# Substitutions in a nanobody against a Microcella protein

The target is the septum formation-related domain-containing protein from Microcella: MPSDAPVRDDEGQIVEPNEQTDAFALEVGDCLDDATAEGAVTTVPTVPCAEPHDSEVYAAFTLNESAYPGERGLQGKAQVLCLPAFEEFVGEPYLDSRLDFAFYYPTEASWAAGDREVLCVAFDPEGPVSGSLRGVTD

The starting nanobody, numbered sequentially rather than by an antibody scheme: EVQLQASGGGLVQPGGSLRLSCAASGITSRLLNMSWYRQAPGKQREVVATISGGGFTLYQDSVEGRFTISRDMAKNTVYLQMNSLKPEDTAVYFCNALIKDGNYKRYWGQGTQVTVSS

Predicted complex (target, then binder):
């Protein structure tokens, strides 16, 4: 069953919770309640960024390799892509920031089905936040 | 329960070397990175080096070229090889692991003292 598309305002912001947002429907700036995600999933809960959330999508990339790079290879590619984008997003060098990032990347099975997406998410290791993390350290 | 045990600190002369170890146990969830931080007296804790799950490394400018972070995946252990030590490297060194276990959480080990003194 396809997951629901999120309800967005005129500026593209999610305006109500969606428990099963399709990962391909996520946009930069979306806020996730991904503490409730279990294992490898194709959906994640999203919430309005004004509500408490676990992470915020700050970048997405499409890989163009044909051969599956392996999990370690994907982690390396995601790191190289997500790190510079993180520094631009928070407005300071990674090593100076109290914030951190993680990423989602294809599994071997989803890769075989054509999945090439790397999704970069930012979070505060001290716990859930409200509001956007963009430039919050300025 | 995640536990991190740091060791390998000590007293060395300027120009000397030390190798820190941080053994992690109880990790049942996705490990995102492991890092070394340090805290000198009267200063804020600062990151020294980090290594990601994919092996990507980053270093604070003041230690790059002198320190090397590495990881033994089979033992869930991270190392910090510290060469050409300077008095300014004197601090308590802490390791940590960033883990996705429901929430994103950073788990800290107990510190190990490094003292660089003539």
């Amino acid at each position: 069953m396809p997951s629901d598309a999120p309800v967005r305002d005129d500026e593209g912001q999610i305006v109500e919770p969606n428990e099963q947002t399709d990962a391909f429907a996520l946009e930069v700036g979306d806020c996730l309640d991904d503490a409730t995600a279990e294992g490898a999933v194709t959906t994640v809960p999203t919430v309005p960024c004004a509500e408490p959330h676990d992470s915020e999508v700050y970048a997405a990339f499409t890989l163009n390799e044909s051969a599956y790079p392996g999990e370690r290879g994907l982690q390396g590619k995601a790191q190289v892509l997500c790190l510079p984008a993180f520094e631009e997003f928070v407005g300071e060098p990674y090593l100076d920031s109290r914030l951190d990032f993680a990423f989602y990347y294809p599994t071997e099975a989803s890769w075989a089905a054509g999945d090439r997406e790397v999704l970069c998410v930012a979070f505060d290791p001290e716990g859930p936040v409200s509001g956007s993390l963009r430039g919050v350290t300025d | 329960e995640v536990q991190l045990q740091a060791s390998g600190g000590g007293l060395v002369q300027p120009g000397g070397s030390l190798r820190l170890s941080c053994a992690a146990s109880g990790i049942t969830s996705r490990l995102l990175n492991m890092s070394w931080y340090r805290q000198a007296p009267g200063k804020q804790r600062e990151v020294v080096a980090t290594i990601s799950g994919g092996g990507f490394t980053l270093y604070q400018d003041s230690v790059e070229g002198r320190f090397t972070i590495s990881r033994d995946m089979a033992k869930n252990t991270v190392y910090l090889q510290m060469n050409s030590l300077k008095p300014e490297d004197t601090a308590v060194y802490f390791c940590n692991a960033l883990i996705k276990d429901g929430n994103y959480k950073r788990y800290w080990g107990q510190g190990t003292q490094v003292t660089v003194s003539s």

Every structure and binding effect here is a computed prediction, and none is measured.

## Step 1: Y104K

Binder Tyr104, in CDR3, hydrogen-bonds to target Asp34 and rests against Phe123. Can lysine take its place?

Computed binding falls sharply, and the starting design remains the incumbent. The variant cannot be placed reliably on the target. Lysine could pair with aspartate, but probably cannot replace the ring's packing.

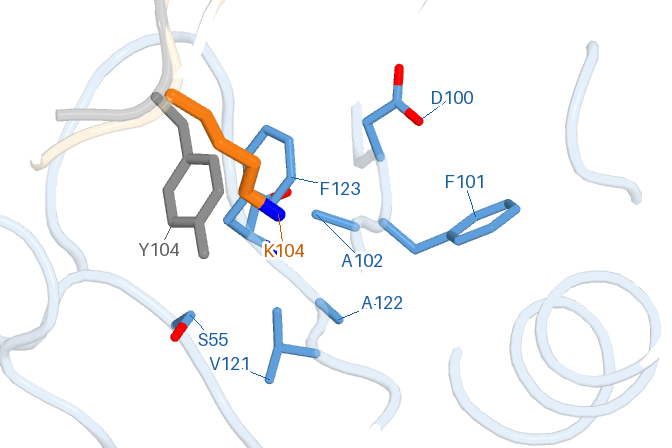
Y104K, overlaid on the earlier pose, with the old side chain gray, the new one orange and target residues, including Phe123, blue. In every panel, a dashed line is a polar contact in that particular model; only those that persist from model to model count as bonds in the text.

## Step 2: N33R, F56M, Y104F

Binder Asn33 (CDR1) grazes target Tyr94 and Asp100, binder Phe56 (CDR2) lies against target Gln79, Val80 and Leu83, and binder Tyr104 bonds to target Asp34. What does changing all three do?

The variant scores below the incumbent. Its pose is uncertain. Losing the tyrosine hydroxyl is a plausible cost, though no substitution is isolated.

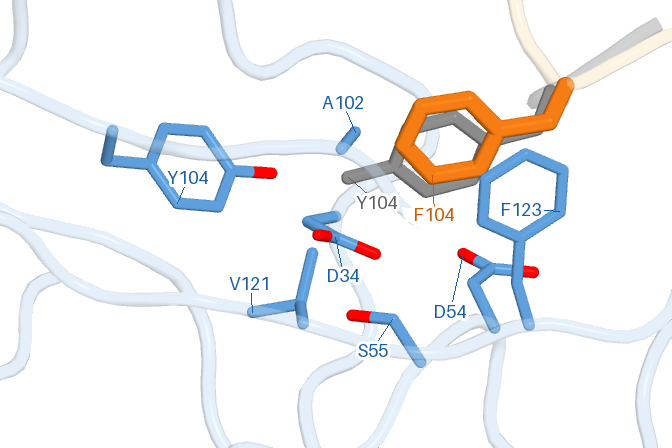
Y104F with target Asp34, Asp54 and Phe123.

## Step 3: Y104W

Binder Tyr104 meets both target Asp34 and Phe123. How does a larger aromatic residue fare?

Tryptophan is predicted to be deleterious. No dependable pose emerges, but its shape and ring NH may fail to reproduce tyrosine's fit and hydrogen bond.

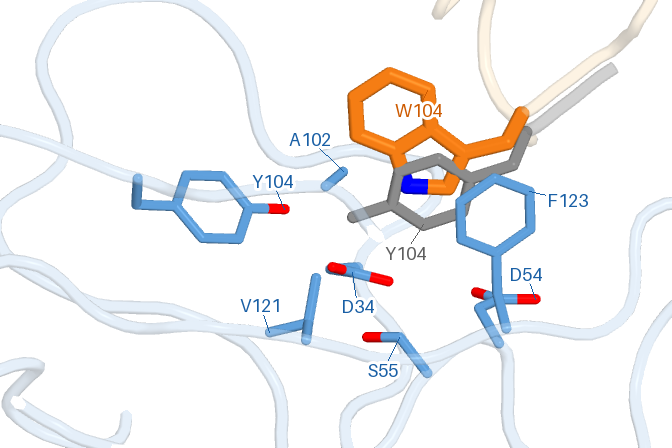
Y104W with target Asp34, Ser55 and Phe123.

## Step 4: L32Y, G102L, Y104F

Binder Leu32 (CDR1) and Tyr104 share target Phe123, while binder Gly102 (CDR3) skims target Asp34 and Ala35. What follows from enlarging two residues and removing a hydroxyl?

This variant is expected to be a much weaker binder. With its placement unresolved, crowding and loss of the bond to target Asp34 are only candidate causes.

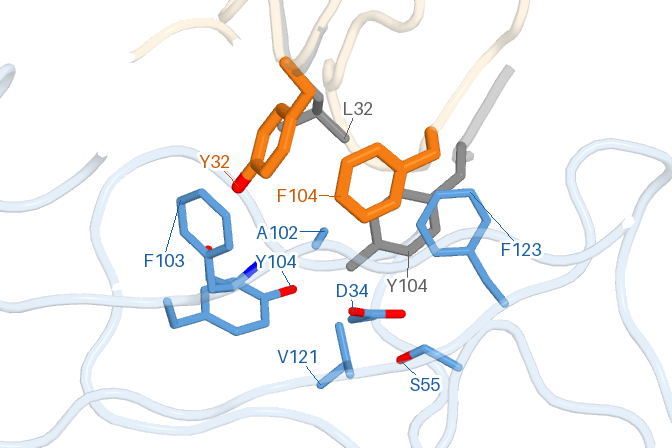
Y104F and L32Y, overlaid on the earlier pose, with target Asp34 and Phe123.

## Step 5: S52D

Binder Ser52, in CDR2, makes light contact with target Gln79. What does a negative charge do here?

Computed binding goes down. There is no reliable pose to explain why, although the target's overall acidity might contribute.

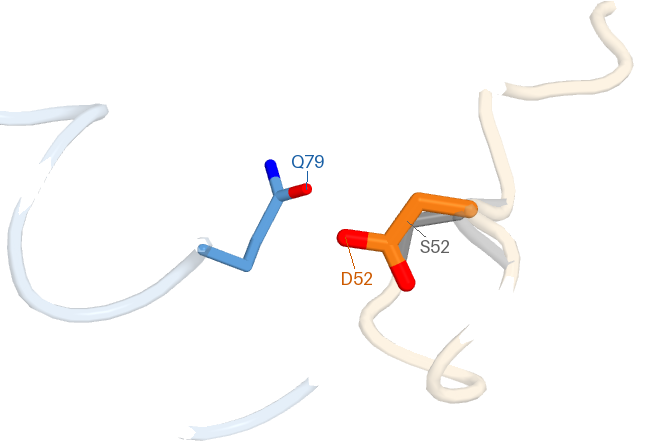
S52D, overlaid on the earlier pose, with target Gln79.

## Step 6: N103G

Binder Asn103, in CDR3, only brushes target Ala35 and Asp54. Does removing its side chain matter?

The substitution is predicted to be strongly beneficial, and the variant becomes the incumbent. Gly103 still grazes target Ala35, while binder Lys100 gains a hydrogen bond to the target's own Tyr104. Glycine's backbone freedom may let the loop seat its neighbors better.

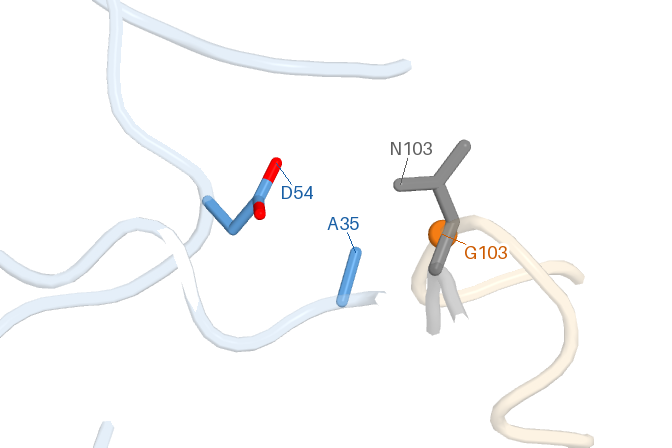
N103G with target Ala35 and Asp54.

## Step 7: G102D

Next door, binder Gly102 lightly touches target Ala35. How does aspartate compare?

It scores far below the incumbent. Asp102 merely skims target Ala35 and Thr36, which does not explain the drop. It may restrict the binder's turn, or be repelled by Asp34 and Glu38 in that target loop.

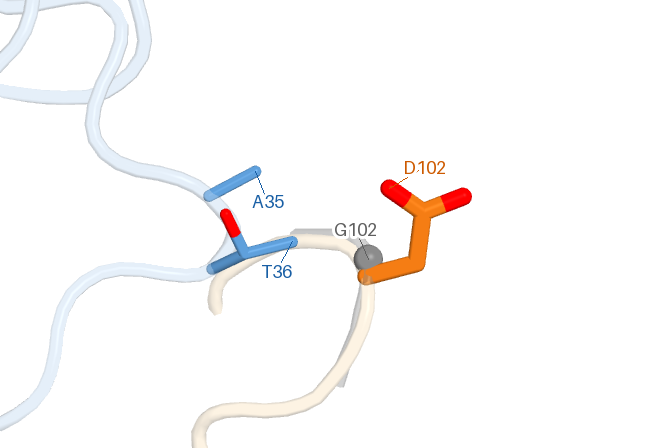
G102D with target Ala35 and Thr36.

## Step 8: L32K, L98I

Binder Leu32 now grazes target Ala102 and Phe123, and binder Leu98 (CDR3) sits against target Asp100, Phe123 and Pro125. What do a new charge and a shifted branch bring?

By the model, the variant is much less likely to bind. Lys32 gains a salt bridge to target Asp100 and a hydrogen bond to the Phe101 backbone. However, Ile98 no longer rests on target Pro125, and binder Tyr104 loses its hold on target Asp34 and Asp54. These losses apparently outweigh the new bonds.

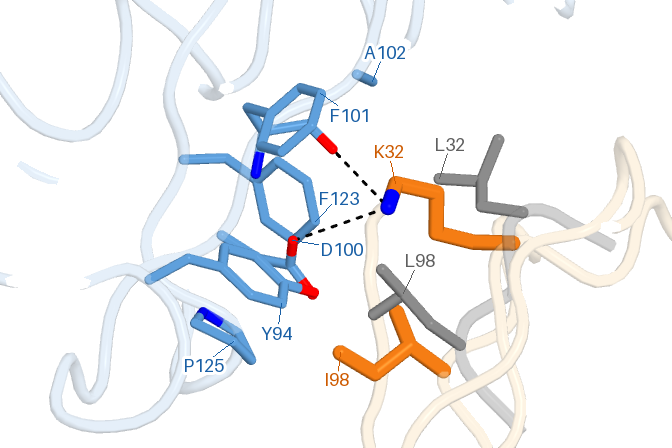
L98I and L32K with target Asp100, Phe101, Phe123 and Pro125.

## Step 9: L58M, Y59R, G103N

In CDR2, binder Leu58 nestles against the target's helical residues Leu83, Tyr94 and Leu95. Binder Tyr59 brushes target Leu95, and binder Gly103 brushes target Ala35. How does this trio fare?

Computed binding drops steeply, and the pose becomes uncertain. Undoing step 6 probably contributes, but the CDR2 substitutions may also disturb the hydrophobic patch.

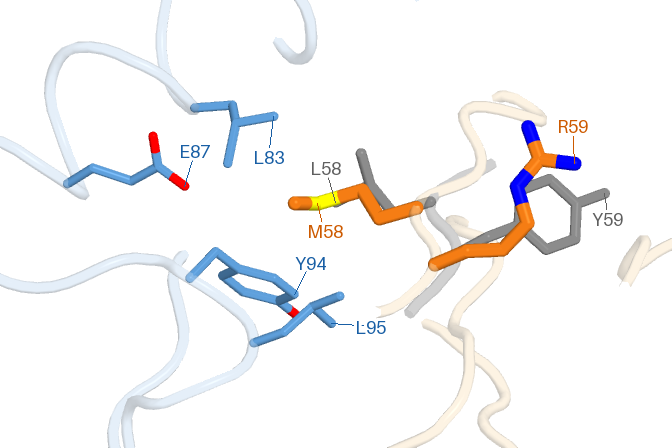
L58M and Y59R with target Leu83, Tyr94 and Leu95.

## Step 10: G54Y

Binder Gly54, in CDR2, just reaches target Arg72 and Gln75. What happens when it gains a ring?

The variant is expected to be a weaker binder. Tyr54 does lie against target Gln75 and Phe103, so contacts alone do not explain this. Backbone strain or a poorly accommodated hydroxyl is possible.

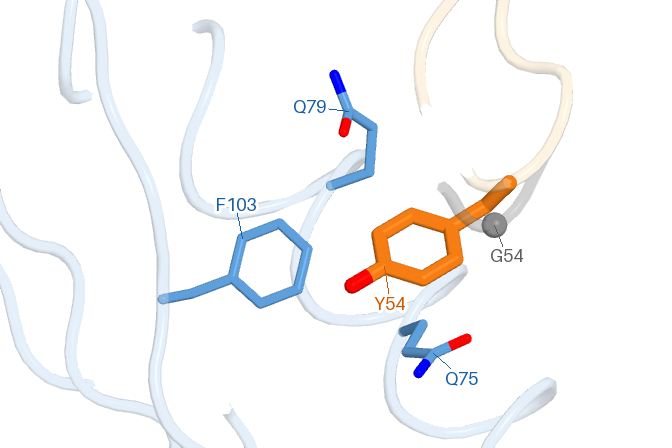
G54Y with target Gln75, Gln79 and Phe103.

## Step 11: L58H, L98N, Y104L

Binder Leu58 covers the target's Leu83 patch, while binder Leu98 and Tyr104 both lean on target Phe123. What if the leucines turn polar and the tyrosine aliphatic?

The combination is predicted to be strongly deleterious. No trustworthy pose results, but both hydrophobic patches probably suffer, and leucine cannot supply tyrosine's hydrogen bond.

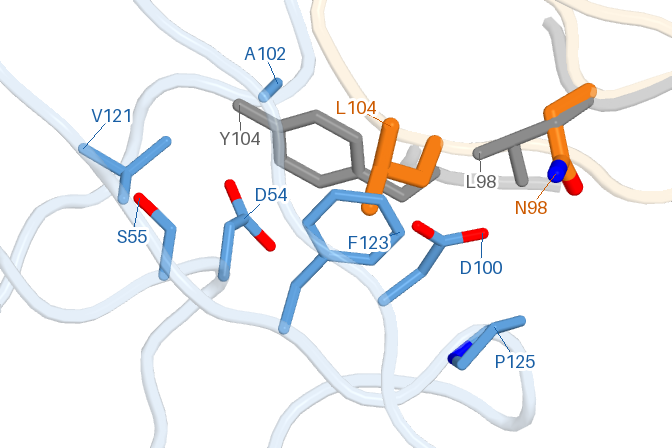
Y104L and L98N, overlaid on the earlier pose, with target Asp100, Phe123 and Pro125.

## Step 12: N33R, G53D

Binder Asn33 now hydrogen-bonds to target Asp100, and binder Gly53 (CDR2) skims target Gln75. What comes of charging both positions?

The variant scores above the incumbent and replaces it. Arg33 forms a salt bridge with target Asp100 and hydrogen-bonds to Tyr94 and the Phe101 backbone. Asp53 only grazes target Arg72 and Gln75, and binder Arg71 comes near the like-charged Arg72. Arg33's network plausibly helps, but it is not isolated, and it also appears in step 2's lower-scoring combination.

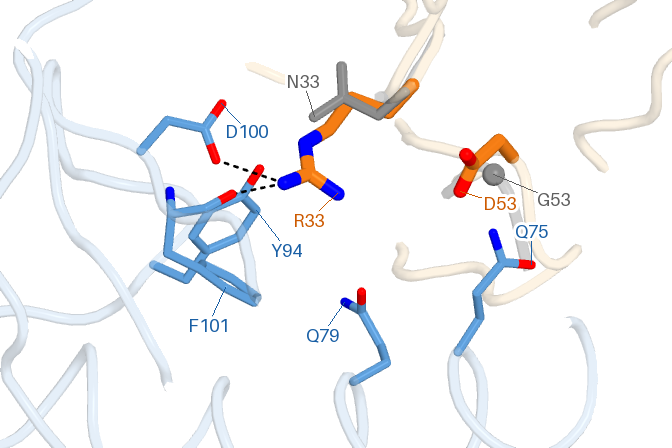
N33R and G53D with target Gln75, Tyr94, Asp100 and Phe101.

## Step 13: R30L, K100W

Binder Arg30 (CDR1) hydrogen-bonds to target Tyr105. Binder Lys100 pairs with target Asp34 and bonds to target Tyr104 and the backbone of Asp34 and Ala37. Can hydrophobic residues serve instead?

The model finds binding far less likely, and offers no firm pose. Tryptophan presumably cannot replace lysine's charged network, although R30L may share the cost.

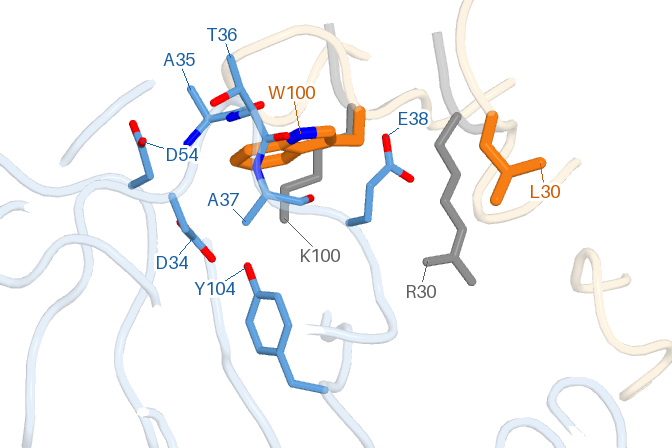
K100W and R30L, overlaid on the earlier pose, with target Asp34, Ala37 and Tyr104.

## Step 14: M34T

Binder Met34, in CDR1, has no lasting contact with the target. Does threonine change anything?

The substitution is predicted to be roughly neutral and is not kept. Thr34 also stays off the interface, which probably explains the indifference.

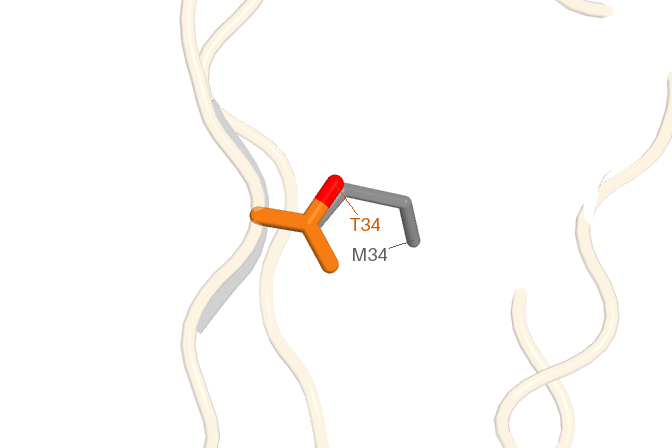
M34T, with no target residue near enough to draw.

## Step 15: G103S, Y104W

Binder Gly103 brushes target Ala35, while binder Tyr104 bonds to target Asp34 and contacts Asp54, Ser55, Ala102 and Phe123. What does enlarging both do?

Computed binding falls a long way. Ser103 gains a hydrogen bond to target Asp54, but Trp104 keeps only target Ala102 and Phe123. Binder Lys100 also loses its salt bridge and its bond to target Tyr104. Together with step 3, this suggests that tryptophan fits this polar site poorly.

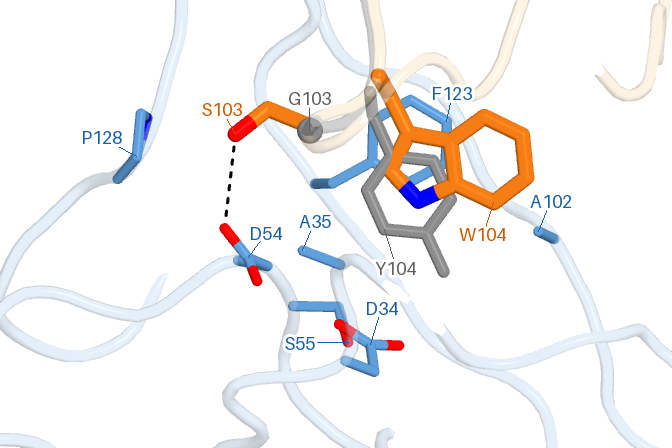
Y104W and G103S with target Asp34, Asp54 and Phe123.

## Step 16: R30G, G54F, D101N

Binder Arg30 bonds to target Tyr105, binder Gly54 skims target Arg72 and Gln75, and binder Asp101 (CDR3) has no steady partner. What is the net effect of replacing them?

The variant is expected to be a stronger binder, and all three substitutions are kept. Phe54 settles against target Gln75, Gln79 and Phe103, Asn101 grazes target Ala35, and Gly30 has no lasting contact. Binder Arg71 is no longer close to target Arg72, though binder Lys100 loses its salt bridge. A ring without step 10's hydroxyl may help, as may removing a negative charge near the acidic target loop, but neither is tested alone.

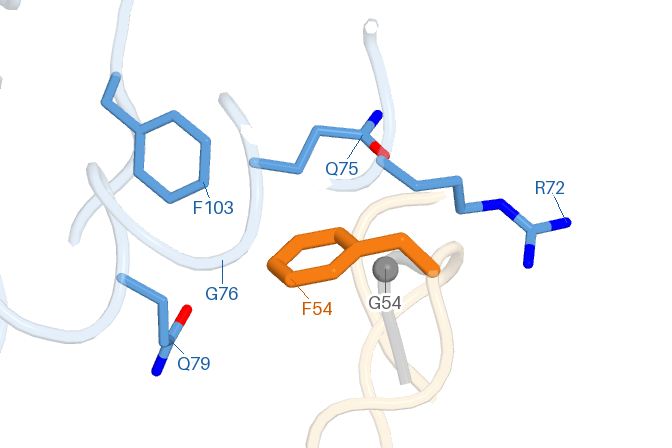
G54F with target Gln75, Gln79 and Phe103.

## The resulting design and what the target wants

The best design carries R30G, N33R, G53D, G54F, D101N and N103G, and scores far above the start: EVQLQASGGGLVQPGGSLRLSCAASGITSGLLRMSWYRQAPGKQREVVATISDFGFTLYQDSVEGRFTISRDMAKNTVYLQMNSLKPEDTAVYFCNALIKNGGYKRYWGQGTQVTVSS

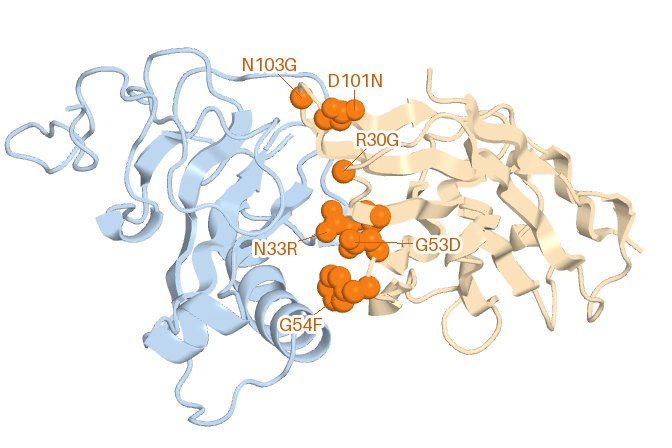
The final complex, with the target pale blue, the binder pale orange and side chains that differ from the start as orange spheres.

The predictions favor a CDR3 with Tyr104 spanning target Asp34 and Phe123, Lys100 donating hydrogen bonds to the acidic target loop, and hydrophobic Leu98 against target Phe123 and Pro125. Glycine is preferred at binder positions 102 and 103, probably for backbone shape.

Elsewhere, the modelled interface pairs the binder's positive Arg33 and Arg106 with target Asp100. The target's helices meet nonpolar binder side chains: aromatic Phe54 and Phe56, and aliphatic Leu58 and framework Val47.

The predictions disfavor replacing binder Tyr104, placing aspartate at binder positions 52 or 102, and, in the background tested, tyrosine at 54. Combinations that remove binder Leu58, Leu98 or Lys100 also score poorly. A new contact appears worthwhile only when it costs little in the surrounding network.